# Nanobody design against a polymerase beta nucleotidyltransferase domain-containing protein

This site asks a binder to cover nonpolar side chains that lie among glutamines and charges of both signs, without burying polar groups that then lack a partner. It is formed by helices and an adjoining loop of a polymerase beta nucleotidyltransferase domain-containing protein from an unclassified member of the Parcubacteria group.

Target sequence: MIKDEYIQQIKKVVEQVLGKKKVKVFLFGSATRQERFHDCGLGLVGKVSKPDVRRLQSIFEESVLPYKVDVVDFNQVSAVFKQNVFKQPIIWIKR

Starting nanobody (VHH): QVQLVESGGGLVQPGRSLRLSCAASGYTLRYKDVAWYRQAPGKQRELVASINFVDITKYADSVKGRFTISRDNGKNTVYLQMNSLKPEDTAVYYCNVLKRNYWGQGTQVTVSS

Computed backbone of the complex, before any changes:
């Protein structure tokens, strides 16, 4: 599972970029349930904008975080993908 | 075109202070991992201080308590405040964007009686 110190750093960026926007944010994928993982998904639901997705993705790509953080607009994914993600543990970053 | 420009170096007496600036153009430093390195003649380049994408700072043991790294996003600039300077701090100081490996040209700091 992803360490709490990295969760807090991700939260900090999310609040700075999305603070008062009507967007909910959560971590998903192997980072939430496996001891060994390389990637974590950052899922966005609600009033998601493409510029904010690109900004968040760029921030994480240029960071020294030890994980690849993939920013995903859940308004743009298939219903099957959503179902599969929500069948597994998620970590809420911003409600 | 990305450019990092260090400034603020000079010749000072031991115990004095200097503030170095790293101003960026063509690249936004906000949310980036930025570091100051230094290199004395005949020595390897060494990490002095870093500030990460969420403003967490780290320092080499040799400068801890004396040097402070900071960021001013409005000026797109990272600073190194250097207090209680010692002759051992004499070096060329370089600004670096870690993930992109962008480097400035360096600014000379000389601490001598």

Structures and outcomes are computed, not measured: binding changes reflect how a structure prediction model rates each variant's interface. Numbering is sequential along each chain rather than by an antibody scheme, and all mutations are in the binder.

1. Changing Y to I at position 31, in CDR1, is predicted to weaken binding relative to the starting design. The tyrosine hydrogen-bonds to target Q16 and rests against both that residue and target I59. Isoleucine is shorter and has no hydroxyl, which may be why the model can no longer place the binder reliably.

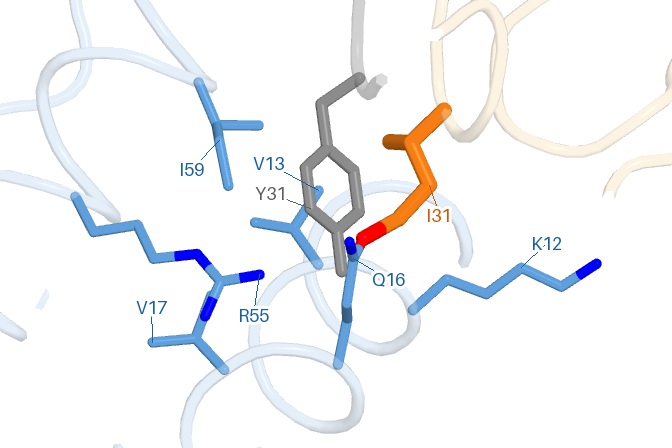
Y to I at position 31, with the old side chain in gray, the new one in orange and target residues, including Q16 and I59, in blue. Only one of the repeated predictions is pictured each time, with dashes for its possible hydrogen bonds; the text counts only contacts that most of the models share.

2. With D to V at position 33, also in CDR1, the design ranks worse than the start. The aspartate lies against target V64 and hydrogen-bonds to its backbone. Valine's side chain cannot form that bond, a plausible cost, although the variant's binding position is uncertain.

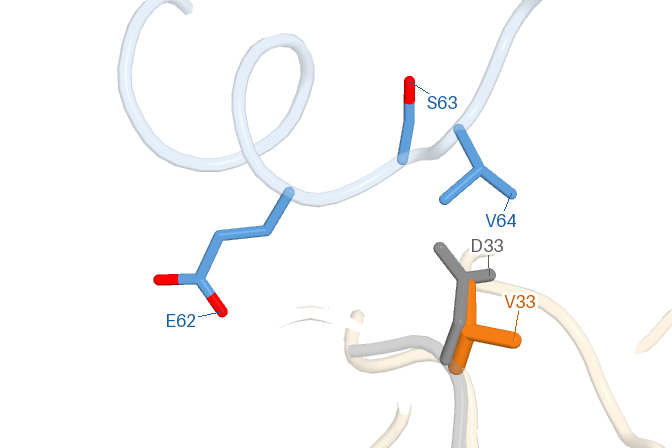
D to V at position 33, beside target E62, S63 and V64.

3. The CDR2 mutation N to T at position 52 underperforms the starting design in silico. The asparagine only grazes target Q9, yet with threonine the model finds no dependable arrangement of the complex. So faint a contact does not explain the result.

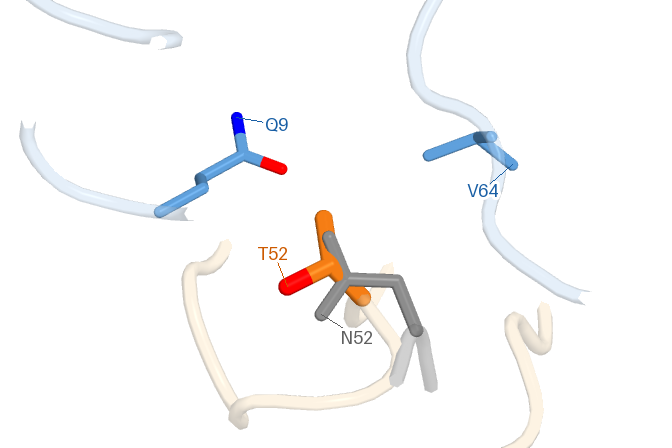
N to T at position 52, with target Q9 and V64.

4. Mutating D to Y at position 33 of the starting design is predicted to impair binding. A large ring replaces the small carboxylate that bonds to the backbone of target V64, and the binder's placement becomes doubtful. Tyrosine can form hydrogen bonds, but its hydroxyl probably sits too far out to replace this one.

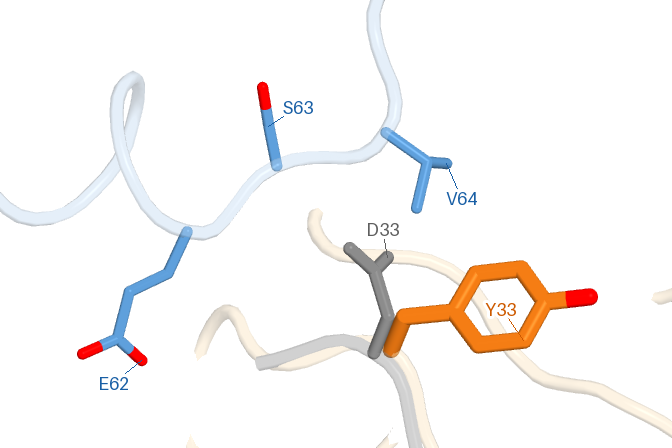
D to Y at position 33, near target E62, S63 and V64.

5. A design with D to F at position 33 is expected to be a weaker binder than the start. Phenylalanine offers no polar group to the backbone of target V64, and no clear binding mode emerges. Together with valine and tyrosine, it suggests that nonpolar surface cannot stand in for a short hydrogen-bond acceptor here.

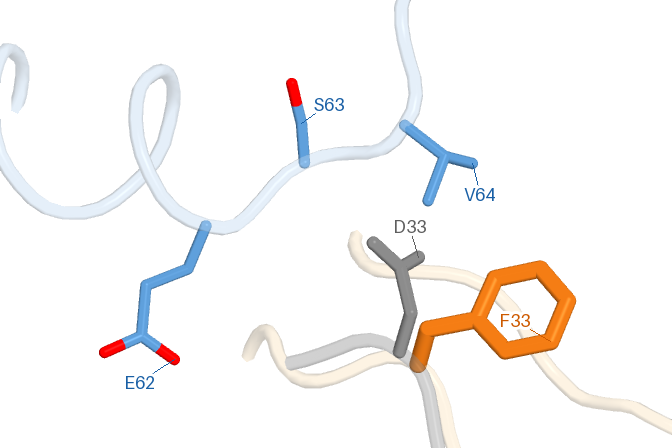
D to F at position 33, with target E62, S63 and V64.

6. In CDR2, F to V at position 53 ranks worse than the starting design. The phenylalanine spans target Q9 and V13 on a helix and S63 and L65 in the loop. Valine may be too short to reach into this patch, though the modelled complex is too uncertain to show it.

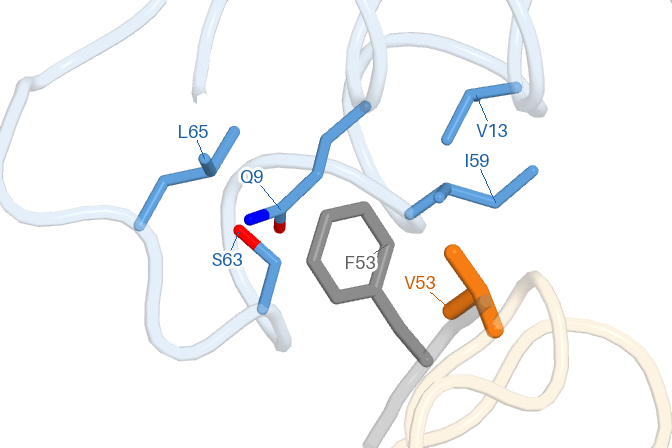
F to V at position 53, among target Q9, V13, I59, S63 and L65.

7. Combining Y to I at position 31, I to V at position 56 and R to K at position 100 is predicted to weaken binding against the start. In the parent, binder Y31 bonds to target Q16, I56 in CDR2 touches target Q9, and R100 in CDR3 forms a salt bridge with target E62. The variant has no trustworthy placement. The mutation at position 31 is already unfavorable alone, so the two conservative changes cannot be judged.

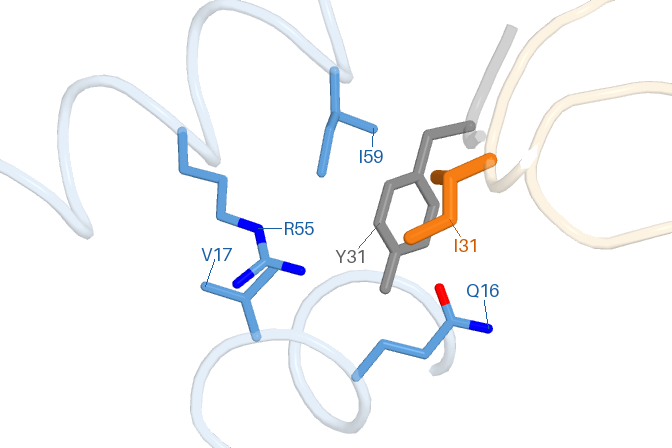
Y to I at position 31, with target Q16, V17, R55 and I59.

8. Together, K to Y at position 32, K to Y at position 99 and R to F at position 100 underperform the start in silico. These basic residues of CDR1 and CDR3 all meet target E62, the arginine through a salt bridge. With aromatic rings in their place, the model cannot settle on a complex. Lost charge complementarity is a likely reason, but no single mutation can be blamed.

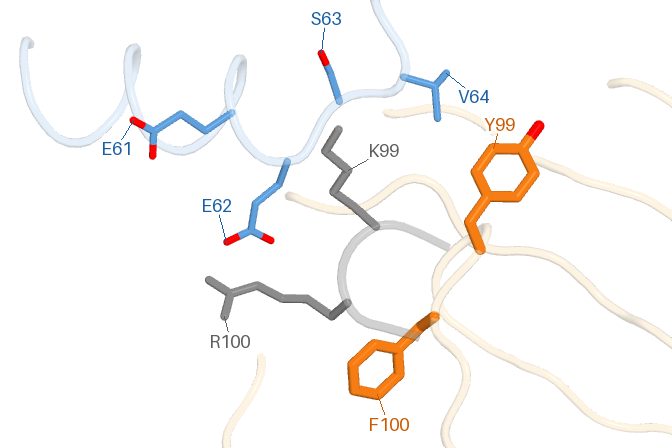
K to Y at position 99 and R to F at position 100, overlaid on the earlier design's pose beside target E61, E62, S63 and V64.

9. The design carrying Y to F at position 31, D to S at position 33 and F to Y at position 53 ranks worse than the start. It removes the hydroxyl from the ring facing target Q16, shortens the partner of the target V64 backbone and adds a hydroxyl near target V13 and L65. Any of these shifts in polarity could matter, and the new contacts cannot be read reliably.

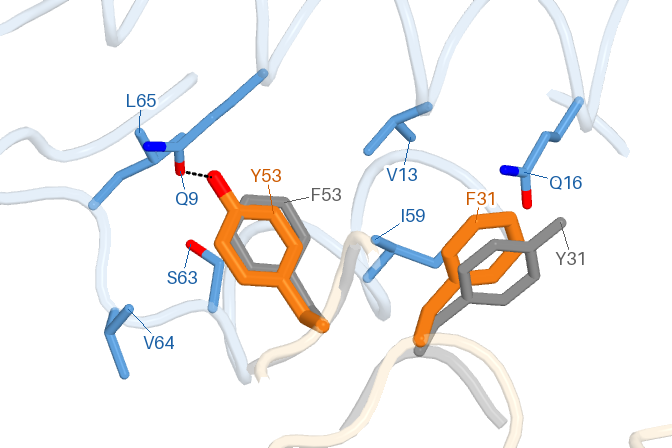
F to Y at position 53 and Y to F at position 31, with target residues including V13, Q16, I59 and L65.

10. On its own, F to S at position 53 is predicted to impair binding, and the start remains the best design so far. Small, polar serine replaces the ring that covers target Q9, V13, S63 and L65, leaving the binder's position unresolved. As with valine, too little nonpolar reach is a reasonable inference.

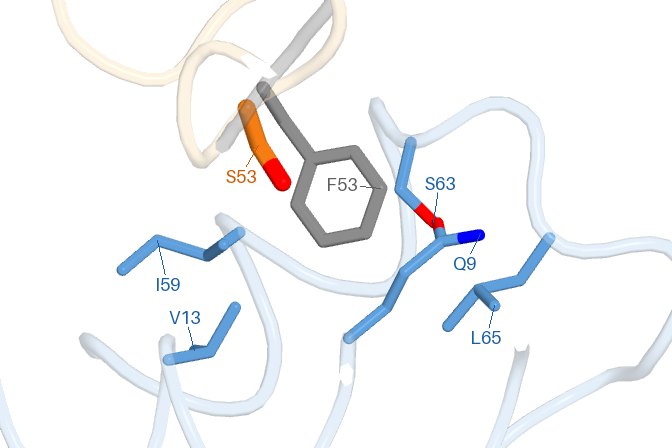
F to S at position 53, among target Q9, V13, I59, S63 and L65.

11. The mutation F to L at position 53 is predicted to strengthen binding greatly, making this the best design so far. Leucine sits against target V13 and gives up the ring's other contacts. Meanwhile binder Y31 reaches target V17, binder N52 hydrogen-bonds to target Q9, and binder R30 is no longer close to the like charge of target R55. Leucine reaches farther than valine or serine but is less bulky than phenylalanine, which may let its neighbors seat better.

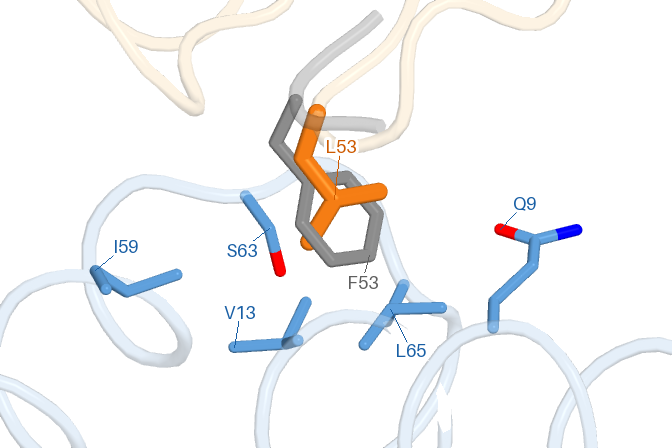
F to L at position 53, with target Q9, V13, I59, S63 and L65.

12. Built on design 11, the combination of K to Y at position 32, L to V at position 53 and T to P at position 57 ranks far worse. Beforehand, binder K32 touches target E62 and binder L53 touches target V13, while T57 in CDR2 has no consistent partner. Afterward, the binding mode is unclear. Valine is suspect given design 6, but the lost charge or proline's backbone restriction could also contribute.

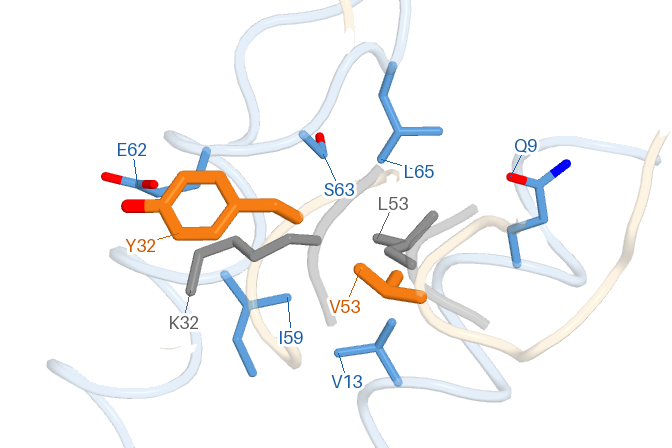
L to V at position 53 and K to Y at position 32, overlaid on the earlier design's pose with target residues including V13, E62 and L65.

13. With Y to S at position 27, in CDR1, the nanobody is expected to be a much weaker binder than design 11. The tyrosine lies against target E62 and hydrogen-bonds to it, whereas serine makes no lasting target contact. Both carry a hydroxyl, so the ring's reach and packing surface appear to be what matter.

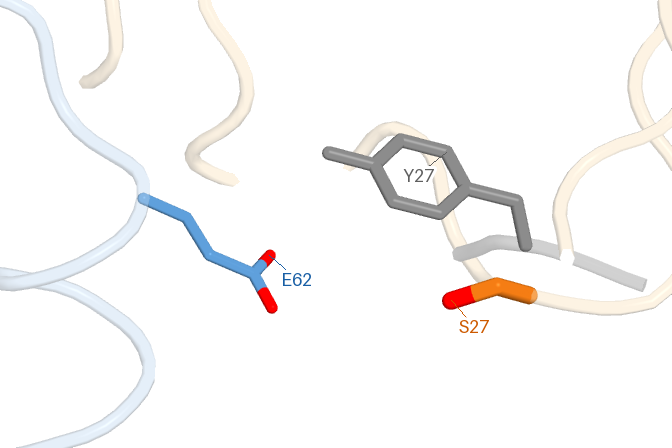
Y to S at position 27, with target E62.

14. A design with Y to S at position 31, I to L at position 56 and K to R at position 99 underperforms design 11 by a wide margin in silico. In the parent, binder Y31 covers target Q16, V17 and I59, binder I56 meets target Q9, and binder K99 meets target E62. The variant cannot be positioned with any certainty. A cost from losing the ring would agree with design 1, but the mutations are not separated here.

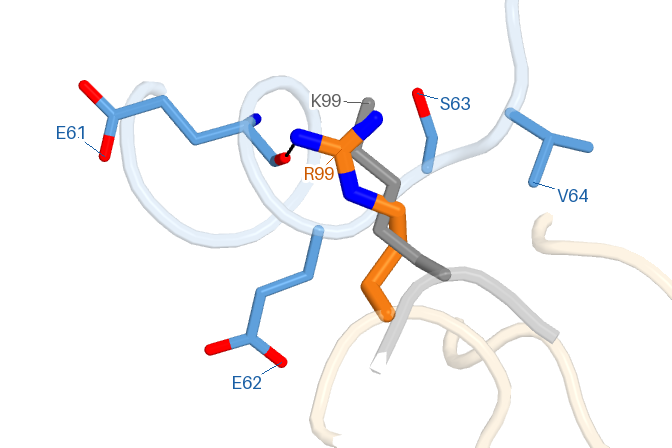
K to R at position 99, beside target E61, E62, S63 and V64.

15. In CDR3, L to F at position 98 is predicted to weaken binding, so design 11 stays the best design so far. Both side chains merely brush target V64. The larger ring gains no evident contact, and the contacts leave the decline unexplained.

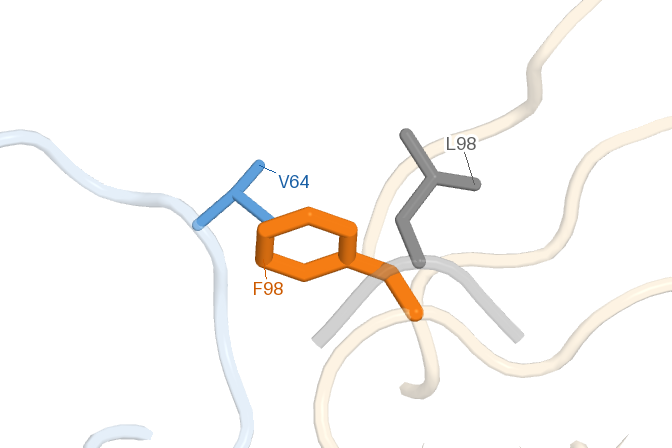
L to F at position 98, with target V64.

16. Changing I to D at position 56 outperforms design 11 in silico and is carried forward with L53. The isoleucine's contact with target Q9 gives way to a salt bridge with target K12, a plausible source of the gain. Binder L53 also picks up target Q9 and binder V54 picks up target V13. In exchange, binder Y31 loses target V17 and binder N52 loses its hydrogen bond to target Q9.

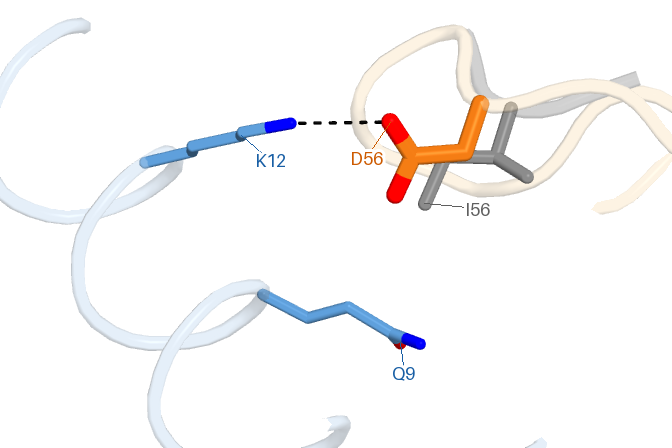
I to D at position 56, with target Q9 and K12.

17. Adding R to E at position 30, N to Q at position 52 and D to L at position 56 is predicted to improve binding over design 16, and all three are kept. In CDR1, R30 has no stable partner, while E30 lightly touches the oppositely charged target R55. Binder Q52 extends a glancing contact with target Q9 to S63, V64 and L65. Binder L56 trades the salt bridge for packing against target E5, Y6 and Q9. Elsewhere, binder Y31 gains target V13, binder D33 adds a hydrogen bond to target S63, and binder V54 stops resting against target Q9. Better charge matching and broader packing may both help, but no mutation is isolated.

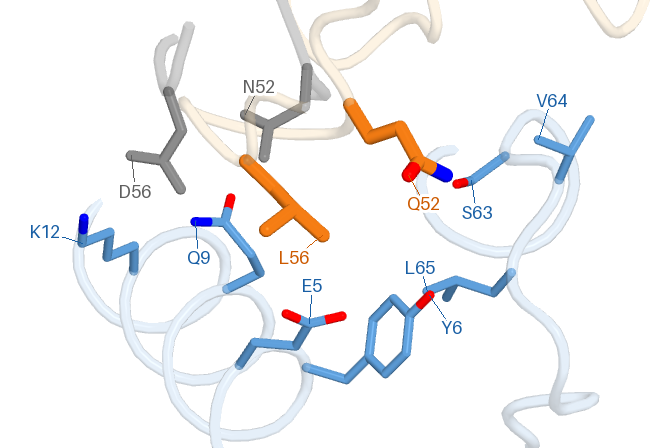
D to L at position 56 and N to Q at position 52, with target residues including E5, Y6, Q9, K12 and V64.

Design 17 is the best overall and ranks far better than the start. It carries R to E at position 30, N to Q at position 52, F to L at position 53 and I to L at position 56, and its interface is predicted with confidence.

Final sequence: QVQLVESGGGLVQPGRSLRLSCAASGYTLEYKDVAWYRQAPGKQRELVASIQLVDLTKYADSVKGRFTISRDNGKNTVYLQMNSLKPEDTAVYYCNVLKRNYWGQGTQVTVSS

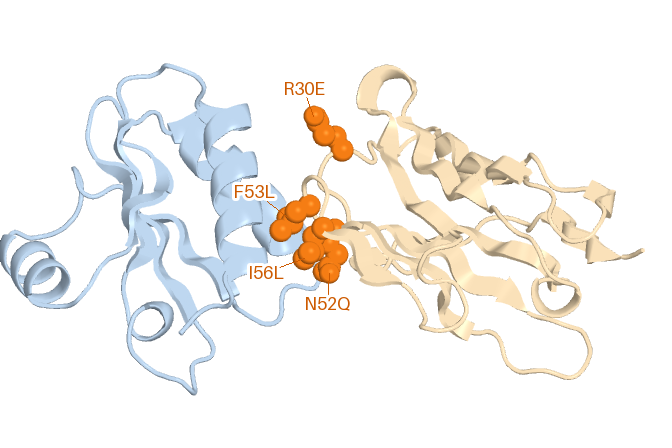
The whole final complex, with the target in pale blue, the binder in pale orange and side chains that differ from the start as orange spheres.

The predictions favor a medium-sized nonpolar side chain at binder position 53, between the target's helix and loop. Leucine gives the one large predicted gain from a single mutation, while valine and serine rank below phenylalanine. Around it, they favor tyrosine at position 31 against target Q16 and I59, aspartate at position 33 for target S63 and the V64 backbone, and tyrosine at position 27 to reach target E62. Binder K32, K99 and R100 also surround that glutamate, although the case for their positive charge rests on contacts and combined mutations.

Binder position 56 appears to allow different chemistries: aspartate pairs with target K12, and leucine covers target E5, Y6 and Q9. Leucine occurs there in both a favored and a disfavored combination, so its own contribution is unknown. The final model also pairs binder D55 with target K12 and binder K58 with target E5, though neither is tested by mutation.

The predictions argue against threonine at binder position 52 and phenylalanine at 98, for reasons the contacts do not reveal. More broadly, they favor keeping the CDR1 tyrosines at full length, avoiding nonpolar or aromatic replacements for binder D33, and going no smaller than leucine at position 53.